A nanobody against a DUF1934 domain protein: notes on a mostly greasy site with a few charges

The site poses a mixed chemical problem. Most of it is a strand surface rich in methionine, leucine and isoleucine, which calls for apolar side chains that fill space. Set into it are an arginine, a glutamate, a tyrosine hydroxyl and some exposed strand backbone, and these lose out if they are buried without a polar partner. A binder has to cover the grease without stranding the charges.

The target is a DUF1934 domain-containing protein from Bacillota: MTDVRDNIILYITGLHSTGADNDSVEMIHAGRYFSKNGRHYIKYQESLDDGVVTDNMIKISPGEVEIVRKGPVTTSMLFTIGEKNISYYDTPFGSLMMGIDTSDLCITESESEILVDISYAIEMNGSCATQSHVVIKVIDDEKD

The binder is a nanobody, a single antibody domain that reaches its target mainly through three loops, CDR1, CDR2 and CDR3. The first baseline is: EVQLVESGGGLVQAGGSLRLSCVASGISLRNHLLAWYRQPPGNERDWVATILFGAALYADSVKGRFTVSRDNAKNTLYLQMNSLEPEDTATYYCWDYSTKIWGQGTLVTVSS

Folding the sequences together gives this model.
Amino acid sequence: MTDVRDNIILYITGLHSTGADNDSVEMIHAGRYFSKNGRHYIKYQESLDDGVVTDNMIKISPGEVEIVRKGPVTTSMLFTIGEKNISYYDTPFGSLMMGIDTSDLCITESESEILVDISYAIEMNGSCATQSHVVIKVIDDEKD
Amino acid sequence: EVQLVESGGGLVQAGGSLRLSCVASGISLRNHLLAWYRQPPGNERDWVATILFGAALYADSVKGRFTVSRDNAKNTLYLQMNSLEPEDTATYYCWDYSTKIWGQGTLVTVSS
């Protein structure tokens, strides 16, 4: 993919289903792409019906993916292959230690597509969640 | 202006089911670390479940009976509670770890 593209299509899917509503729904966004220092950056916006806007960025580099969402607060989720990324969250009842354990992170690139496939588990104070799976696909709409 | 509002609580007999909802306004909950907590009468708030992206964690006392889920289009967090026991009687709260905001709570009463 070239250094800058203003018209990309971003597909995000989760394969995990944990409740009455299926979270395997594919999300599709129009966005922008740029590359810098060997990293891919995908920018896209999400809007709620009430007009709240979240400015998002996905940063993709060898062995690492970060998803940053900027709204009234900024959140960041970091996936690093073969590592458990630990965060501490303060609650009124003590500190919560949360780890994201990335067991597989596959990045596949072609002339018009970037595909990211992430396998991970969440650990909280020694308890491990079920494995989960996220697929991120970025397509250069102008070449197709 | 950011708010979380729980609903769906009520009186139910042991063995019954309820579905709780937590609707957010003023912020998108997508990709937020979110949780359900509960406060039994006269006790501290206890963790029930946490959901992050496509993964969920549960307290041992509710595993297999409760399911946390989310509908990002409706900006809503859910808790499906099955096989309810009197020990599940509590006020249930949703929590957003990013904003550190609680909802007002919804009371669940399970009678024997």

Residues are numbered straight along each chain, not by an antibody scheme. Every structure and every outcome here comes from a computer model; nobody has measured binding at the bench.

In the starting pose, CDR1 lies near the target's Glu46 and Arg69, CDR2 covers Met77, Met98, Tyr120 and Ile122, and CDR3 reaches Tyr89, Leu96 and Pro92.

The first candidate carries Ser28→Asp/Ile51→Leu/Tyr97→Ser. In the baseline, Ser28 of CDR1 touches the target's Leu48 and hydrogen-bonds to Arg69, Ile51 of CDR2 only brushes Thr18, and Tyr97 of CDR3 lies against Tyr89 and Leu96. All told, the variant is predicted to bind the target far more weakly, and the baseline stays. The model settles on no reliable pose, so new contacts cannot be read. One plausible cost is the aromatic ring at 97, since serine is too small to cover the same apolar ground.

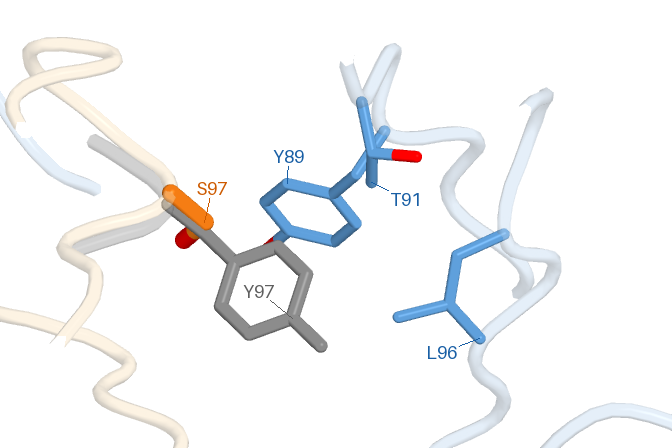
Tyr97→Ser, with the variant laid onto the earlier design's pose, near target residues Tyr89, Thr91 and Leu96; the old side chain is gray, the new one orange and the target blue. In every panel, a dashed line is a polar contact in that particular model; the text follows the consensus of the predictions, so the two can differ.

The next candidate is Ser28→Asn/Ala55→Phe/Ser98→Ala. Ser28 has the contacts just described, Ala55 of CDR2 sits on Ile122, and Ser98 of CDR3 is only marginally near Val73 and Thr75. Regarding the target, the variant is predicted to be about as good a binder as the baseline, which is kept. The pose differs: Asn28 makes a backbone hydrogen bond to Asp49, Phe55 spreads over Ile122, Glu123, Met124 and Ser127, and Ala98 meets Val52 and Pro72. The extra apolar contact may simply be offset by what the old pose gave up.

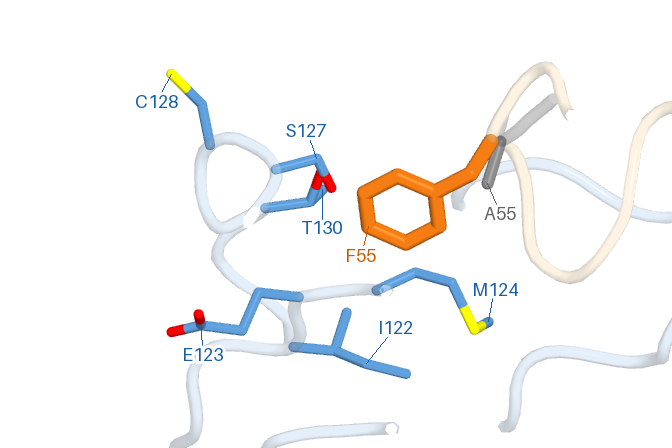
Ala55→Phe, with the old binder laid onto the new pose, near target residues Ile122, Glu123, Met124 and Ser127.

Asn31→Asp/Leu33→Met changes two CDR1 residues. Asn31 rests on Arg69, and Leu33 on Tyr89 and Met98. So here's the deal with this variant: it is predicted to bind the target worse, and the baseline stands. With no trustworthy pose, the contacts offer no explanation. An acid near Arg69 looks sensible on charge alone, so the reason stays open.

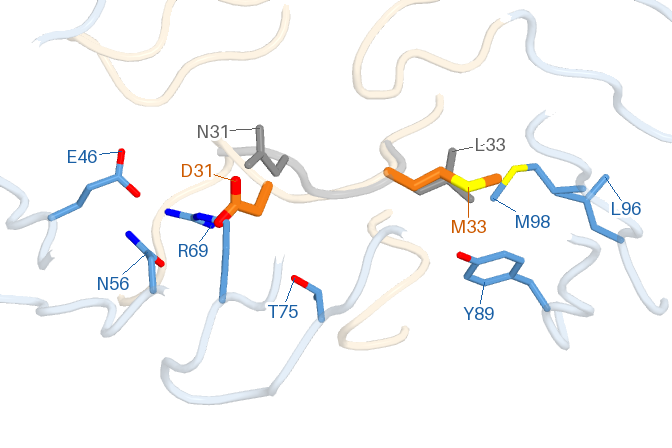
Asn31→Asp and Leu33→Met, with the variant laid onto the earlier design's pose, near target residues Glu46, Arg69, Tyr89 and Met98.

Leu52→Phe/Phe53→Glu alters the middle of CDR2. Leu52 covers Met77, Met98, Ile100 and Ile122, while Phe53 touches Tyr120 and Val134. Grafting the pair onto the baseline is predicted to improve its grip on the target by a large margin, and both mutations are carried forward. The pose shifts. Phe52 keeps Met77, Met98 and Ile122, and Glu53 contacts Met77, Tyr120 and Ile122 with a hydrogen bond to Tyr120. Leu33 gains Leu96, while Trp47 and Leu57 give up some contacts. The likely gain is an aromatic ring on the methionines beside a polar partner for the tyrosine, though the two effects are not separated.

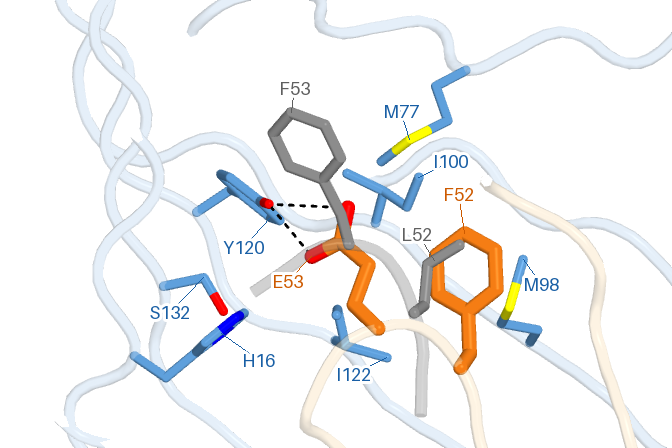
Leu52→Phe and Phe53→Glu near target residues Met77, Met98, Tyr120 and Ile122.

On this new baseline comes Asn31→Asp/Leu33→Trp/Ala56→Val. Asn31 now touches Arg69 and Met77, Leu33 touches Tyr89 and Leu96, and Ala56 of CDR2 grazes Met124 and Ala129. All told, the variant is expected to bind the target much more weakly, so the baseline is unchanged. No dependable pose emerges. Tryptophan may be too bulky for the space leucine occupies at 33, but the three mutations cannot be told apart.

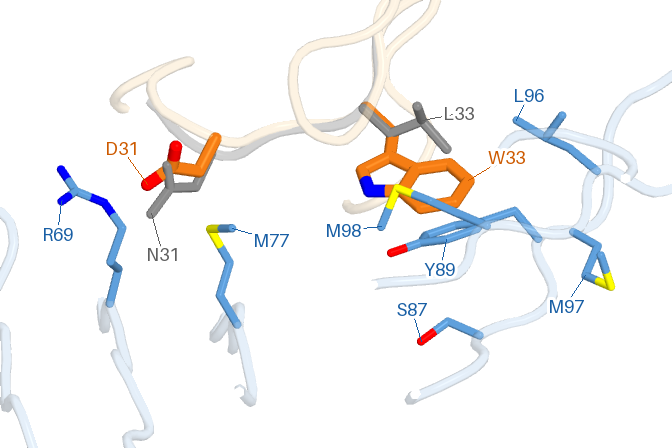
Asn31→Asp and Leu33→Trp, with the variant laid onto the earlier design's pose, near target residues Arg69, Met77, Tyr89 and Leu96.

Asn31→Asp/Leu33→Met returns, now beside Phe52 and Glu53. The old residues have the contacts just listed. Regarding the target, the variant is predicted to be a far worse binder than the baseline, which remains. This time the pose is readable: Asp31 forms a salt bridge with Arg69 but also lies close to Glu46, and Met33 touches Tyr89, Leu96 and Met98. Repulsion between the two acids may cost something, yet the contacts do not account for so large a drop.

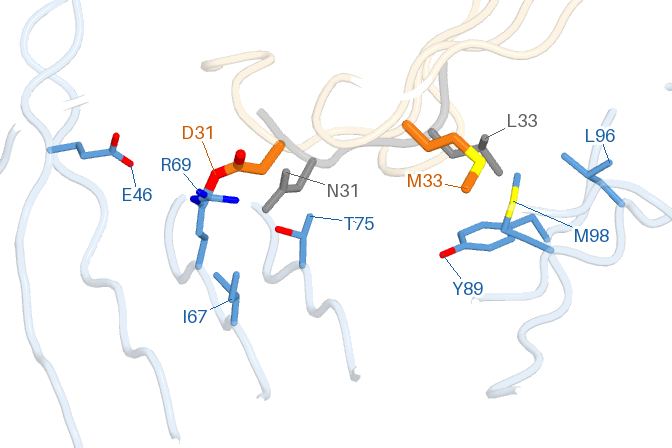
Asn31→Asp and Leu33→Met near target residues Glu46, Arg69, Tyr89, Leu96 and Met98.

Ile27→Pro/Asn31→Asp/Tyr97→Glu follows. Ile27 of CDR1 sits on Pro72, Asn31 on Arg69 and Met77, and Tyr97 on Tyr89, Thr91 and Leu96. So here's the deal with this variant: the model has it binding the target worse, and the baseline holds. Pro27 touches Leu48 and Pro72, and Asp31 pairs with Arg69 but leaves Met77. Glu97 loses Leu96, while Trp47 gains Phe93 and Glu53 drops Ile122. A charged side chain is probably a poor substitute for an aromatic one at 97.

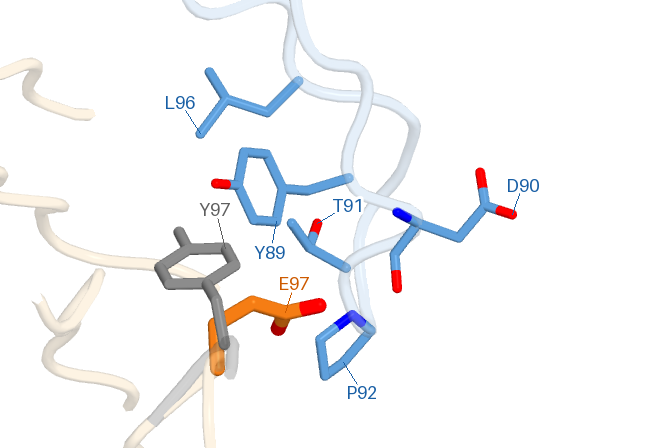
Tyr97→Glu near target residues Tyr89, Asp90, Thr91 and Leu96.

Gly26→Lys/Asn31→Lys/Gly54→Leu brings in two positive charges and a larger apolar group. Gly26 is marginally near Asp50, Val52 and Pro72, Asn31 touches Arg69 and Met77, and Gly54 of CDR2 just reaches His16. Grafting these onto the baseline is predicted to loosen its grip on the target severely, and none is kept. The pose is unreliable, but a lysine at 31 would probably be repelled by Arg69.

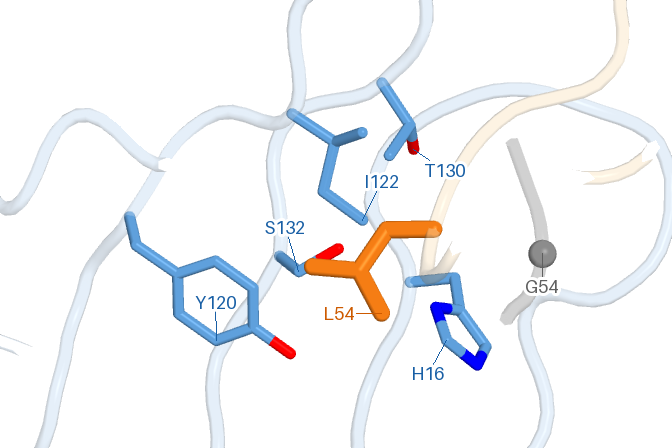
Gly54→Leu, with the variant laid onto the earlier design's pose, near target residues His16, Tyr120, Ile122 and Thr130.

Arg30→His/Tyr97→Trp comes next. Arg30 of CDR1 contacts Met27 and Arg69 and forms a salt bridge with Glu46, despite the like charge of Arg69 nearby. Tyr97 has its usual neighbors, Tyr89, Thr91 and Leu96. All told, the variant is predicted to bind the target far more weakly, and the baseline stays. In a shifted pose, His30 touches Val25 and Met27, Trp97 moves to Asp90, Thr91 and Pro92, Trp47 gains Phe93, and Asn31 leaves Arg69. Losing the partner of Glu46 is a likely part of the cost.

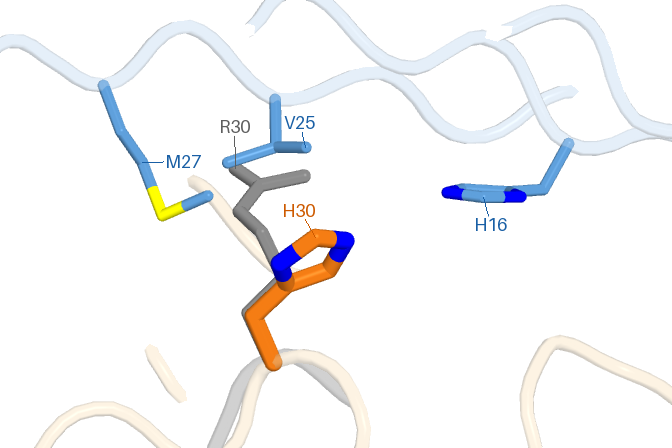
Arg30→His, with the old binder laid onto the new pose, near target residues His16, Val25 and Met27.

Gly26→Arg/Asn31→Lys again places positive charge in CDR1, where Gly26 makes only slight contact and Asn31 touches Arg69 and Met77. Regarding the target, the variant is computed to be a much worse binder than the baseline, which is retained. There is no firm pose to inspect. Crowding more positive charge around Arg69 is the simplest suspect.

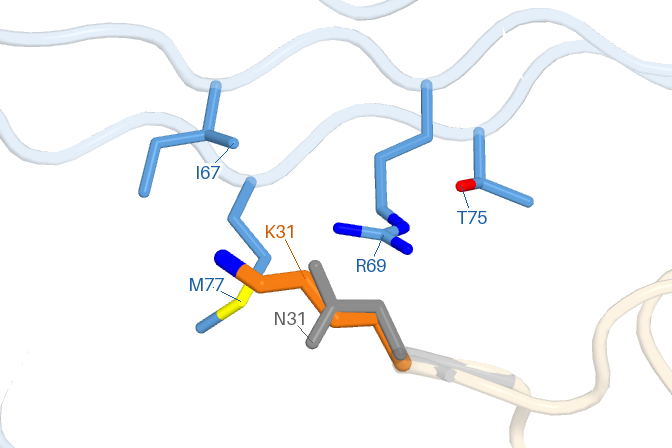
Asn31→Lys, with the variant laid onto the earlier design's pose, near target residues Ile67, Arg69, Thr75 and Met77.

Gly54→Gln/Tyr97→Leu/Ser98→Asn spans CDR2 and CDR3. Gly54 barely meets His16, Tyr97 covers Tyr89, Thr91 and Leu96, and Ser98 is marginally near Val73 and Thr75. So here's the deal with this variant: it is predicted to bind the target better, and all three mutations join the baseline. Gln54 now rests on His16, Leu97 keeps only Tyr89, and Asn98 adds a faint approach to Tyr89. The longer polar side chain at 54 may help by reaching what glycine cannot, but the trio shares the credit.

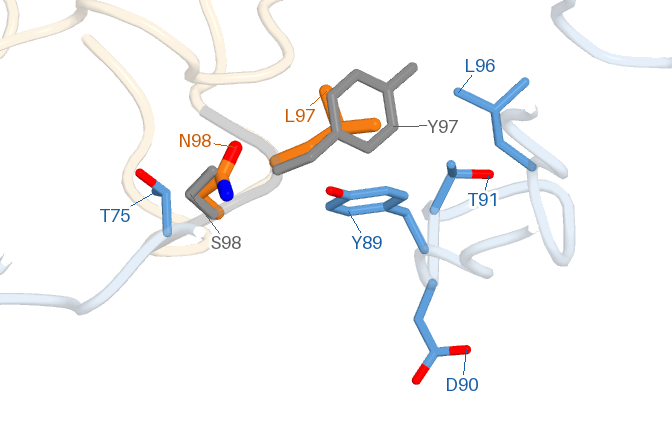
Tyr97→Leu and Ser98→Asn near target residues Thr75, Tyr89, Thr91 and Leu96.

Glu53→Thr/Ala56→Val/Asn98→Gly tests the updated baseline. Glu53 touches Met77, Tyr120 and Ile122 and hydrogen-bonds to Tyr120, while Ala56 and Asn98 make only slight contacts. Grafting these onto the baseline is predicted to weaken its grip on the target greatly, and they are dropped. Thr53 retains only Ile122, Val56 stays marginal, and Gly98 forms a backbone-to-backbone hydrogen bond with Val73. The pose shifts: Arg45 gains Phe93 and Lys100 gains Val73, but Ile27 leaves Pro72 and Arg30 loses its salt bridge with Glu46. Fewer polar pairings probably explain part of the fall.

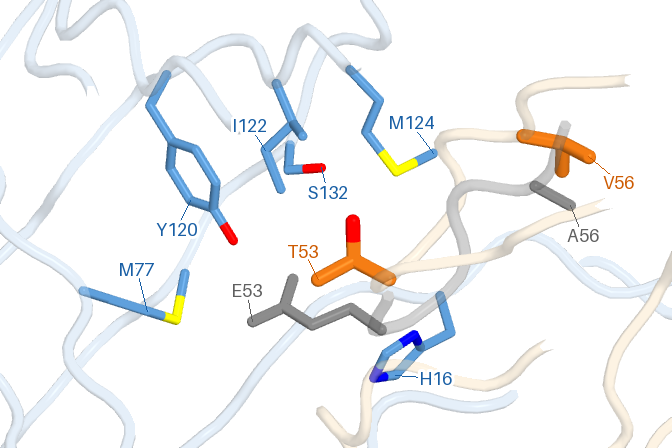
Glu53→Thr and Ala56→Val near target residues Met77, Tyr120, Ile122 and Met124.

Glu53→Ser/Trp95→Phe pairs CDR2 with CDR3, where Trp95 lies on Thr91 and Pro92. All told, the variant is predicted to bind the target more weakly, and the baseline remains. Ser53 barely approaches Tyr120 and Ile122, and Phe95 keeps only Pro92, while Ser28, Arg45 and Leu97 pick up Leu48, Phe93 and Thr91. Both new side chains are smaller, which fits the lost contact.

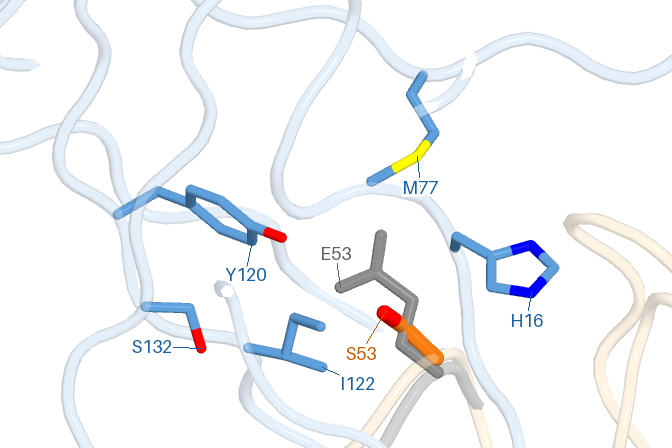
Glu53→Ser near target residues His16, Met77, Tyr120 and Ile122.

Ala55→Asn/Asn98→Gln starts from Ala55 on Ile122 and Asn98 faintly near Val73, Thr75 and Tyr89. Regarding the target, the variant is modelled as a worse binder than the baseline, which is kept. Yet Asn55 gains a hydrogen bond to the backbone of Ile122 and touches Met124 and Ala129, Gln98 meets Thr75, and Ser28 reaches Leu48. Against that, Leu33 lets go of Tyr89 and Met98, an apolar loss that may outweigh the polar gain.

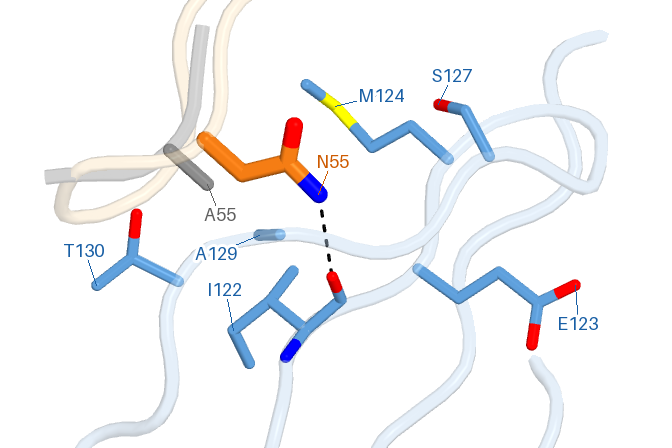
Ala55→Asn near target residues Ile122, Glu123, Met124 and Ala129.

Leu33→Met/Glu53→Phe/Lys100→His follows. Leu33 covers Tyr89, Leu96 and Met98, Glu53 holds its place by Tyr120, and Lys100 of CDR3 is marginally near Asp90. So here's the deal with this variant: it is predicted to bind the target far worse, and the baseline stays. No pose is reliable enough to interpret. Phenylalanine at 53 cannot supply the hydrogen bond to Tyr120, which may matter here.

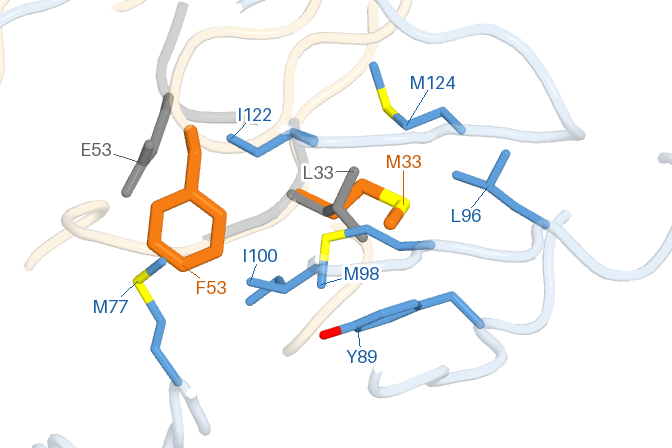
Leu33→Met and Glu53→Phe, with the variant laid onto the earlier design's pose, near target residues Met77, Tyr89, Met98 and Ile122.

Asn31→Asp/Leu33→Met is back once more, now beside Gln54, Leu97 and Asn98. Asn31 touches only Met77 in this baseline, and Leu33 covers Tyr89, Leu96 and Met98. Grafting the pair onto the baseline is now predicted to improve its grip on the target, and both mutations are adopted. Asp31 touches Arg69 and Met77 and forms a salt bridge with Arg69, while Met33 keeps its neighbors and adds Met124. Opposite charge and a longer apolar side chain fit these contacts, but why the pair depends so strongly on its surroundings is not clear.

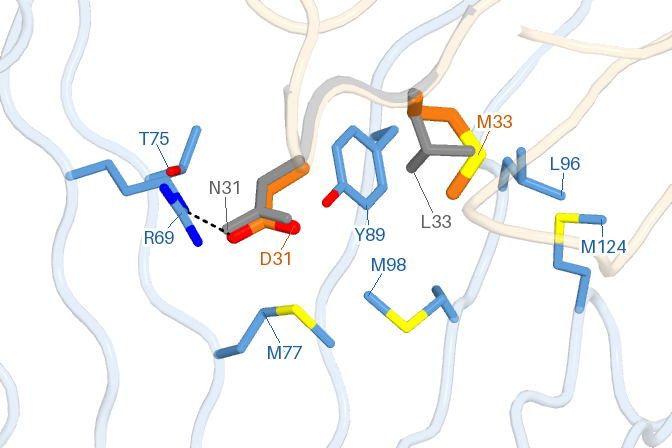
Asn31→Asp and Leu33→Met near target residues Arg69, Met77, Tyr89, Met98 and Met124.

Gln54→Gly/Asn98→Ser reverts two positions. Gln54 now touches Thr130 and hydrogen-bonds to the backbone of Gln131, and Asn98 remains marginal. All told, the variant is predicted to bind the target more weakly, and the baseline is not replaced. Gly54 has no lasting contact and Ser98 only grazes Tyr89. Glycine has no side chain to replace the lost hydrogen bond, a likely contributor.

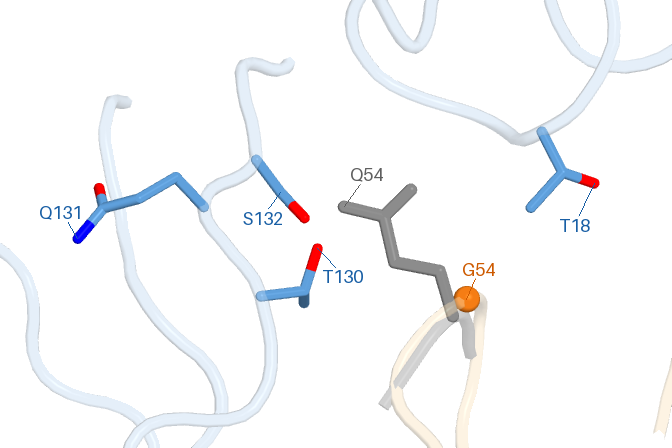
Gln54→Gly near target residues Thr18, Thr130, Gln131 and Ser132.

The best design is therefore the baseline with Asp31, Met33, Phe52, Glu53, Gln54, Leu97 and Asn98, predicted to bind far more strongly than the starting nanobody: EVQLVESGGGLVQAGGSLRLSCVASGISLRDHMLAWYRQPPGNERDWVATIFEQAALYADSVKGRFTVSRDNAKNTLYLQMNSLEPEDTATYYCWDLNTKIWGQGTLVTVSS

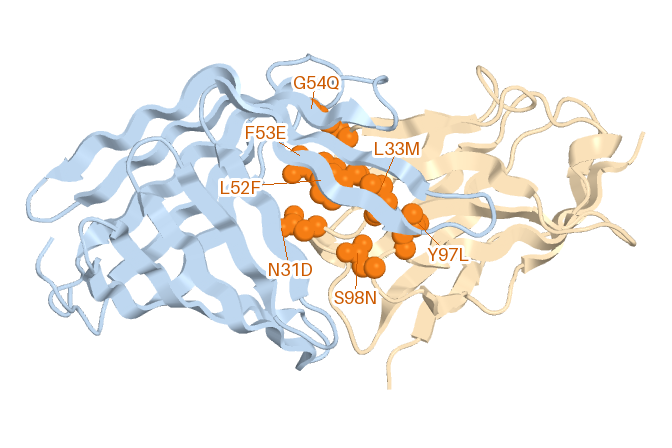
The whole final complex, with the target pale blue, the binder pale orange and the side chains that differ from the start shown as orange spheres.

What this target wants, as far as the predictions go, is an apolar core with polar contacts placed around it. On the binder, the model favors an aromatic Phe52 over Met77, Met98 and Ile122, and a flexible apolar residue at 33 against Tyr89, Leu96 and Met98. Glu53 suits Tyr120: threonine, serine and phenylalanine there all appear in weaker variants, though always with other mutations. Gln54 is favored over glycine for reaching Thr130 and the backbone of Gln131, again with company. Arg30 is worth keeping opposite Glu46, and Trp95 against Thr91 and Pro92.

Position 31 calls for more caution. Lysine, facing Arg69, appears only in much weaker variants. Aspartate can pair with that arginine, but it helps only in the latest background and together with Met33. At 97, leucine is accepted, while serine, glutamate and tryptophan all sit in weaker combinations. The predictions also advise against valine at 56 and tryptophan at 33, without isolating either. The broader lesson is to match charge and greasiness locally, and to retest a mutation when its neighbors change.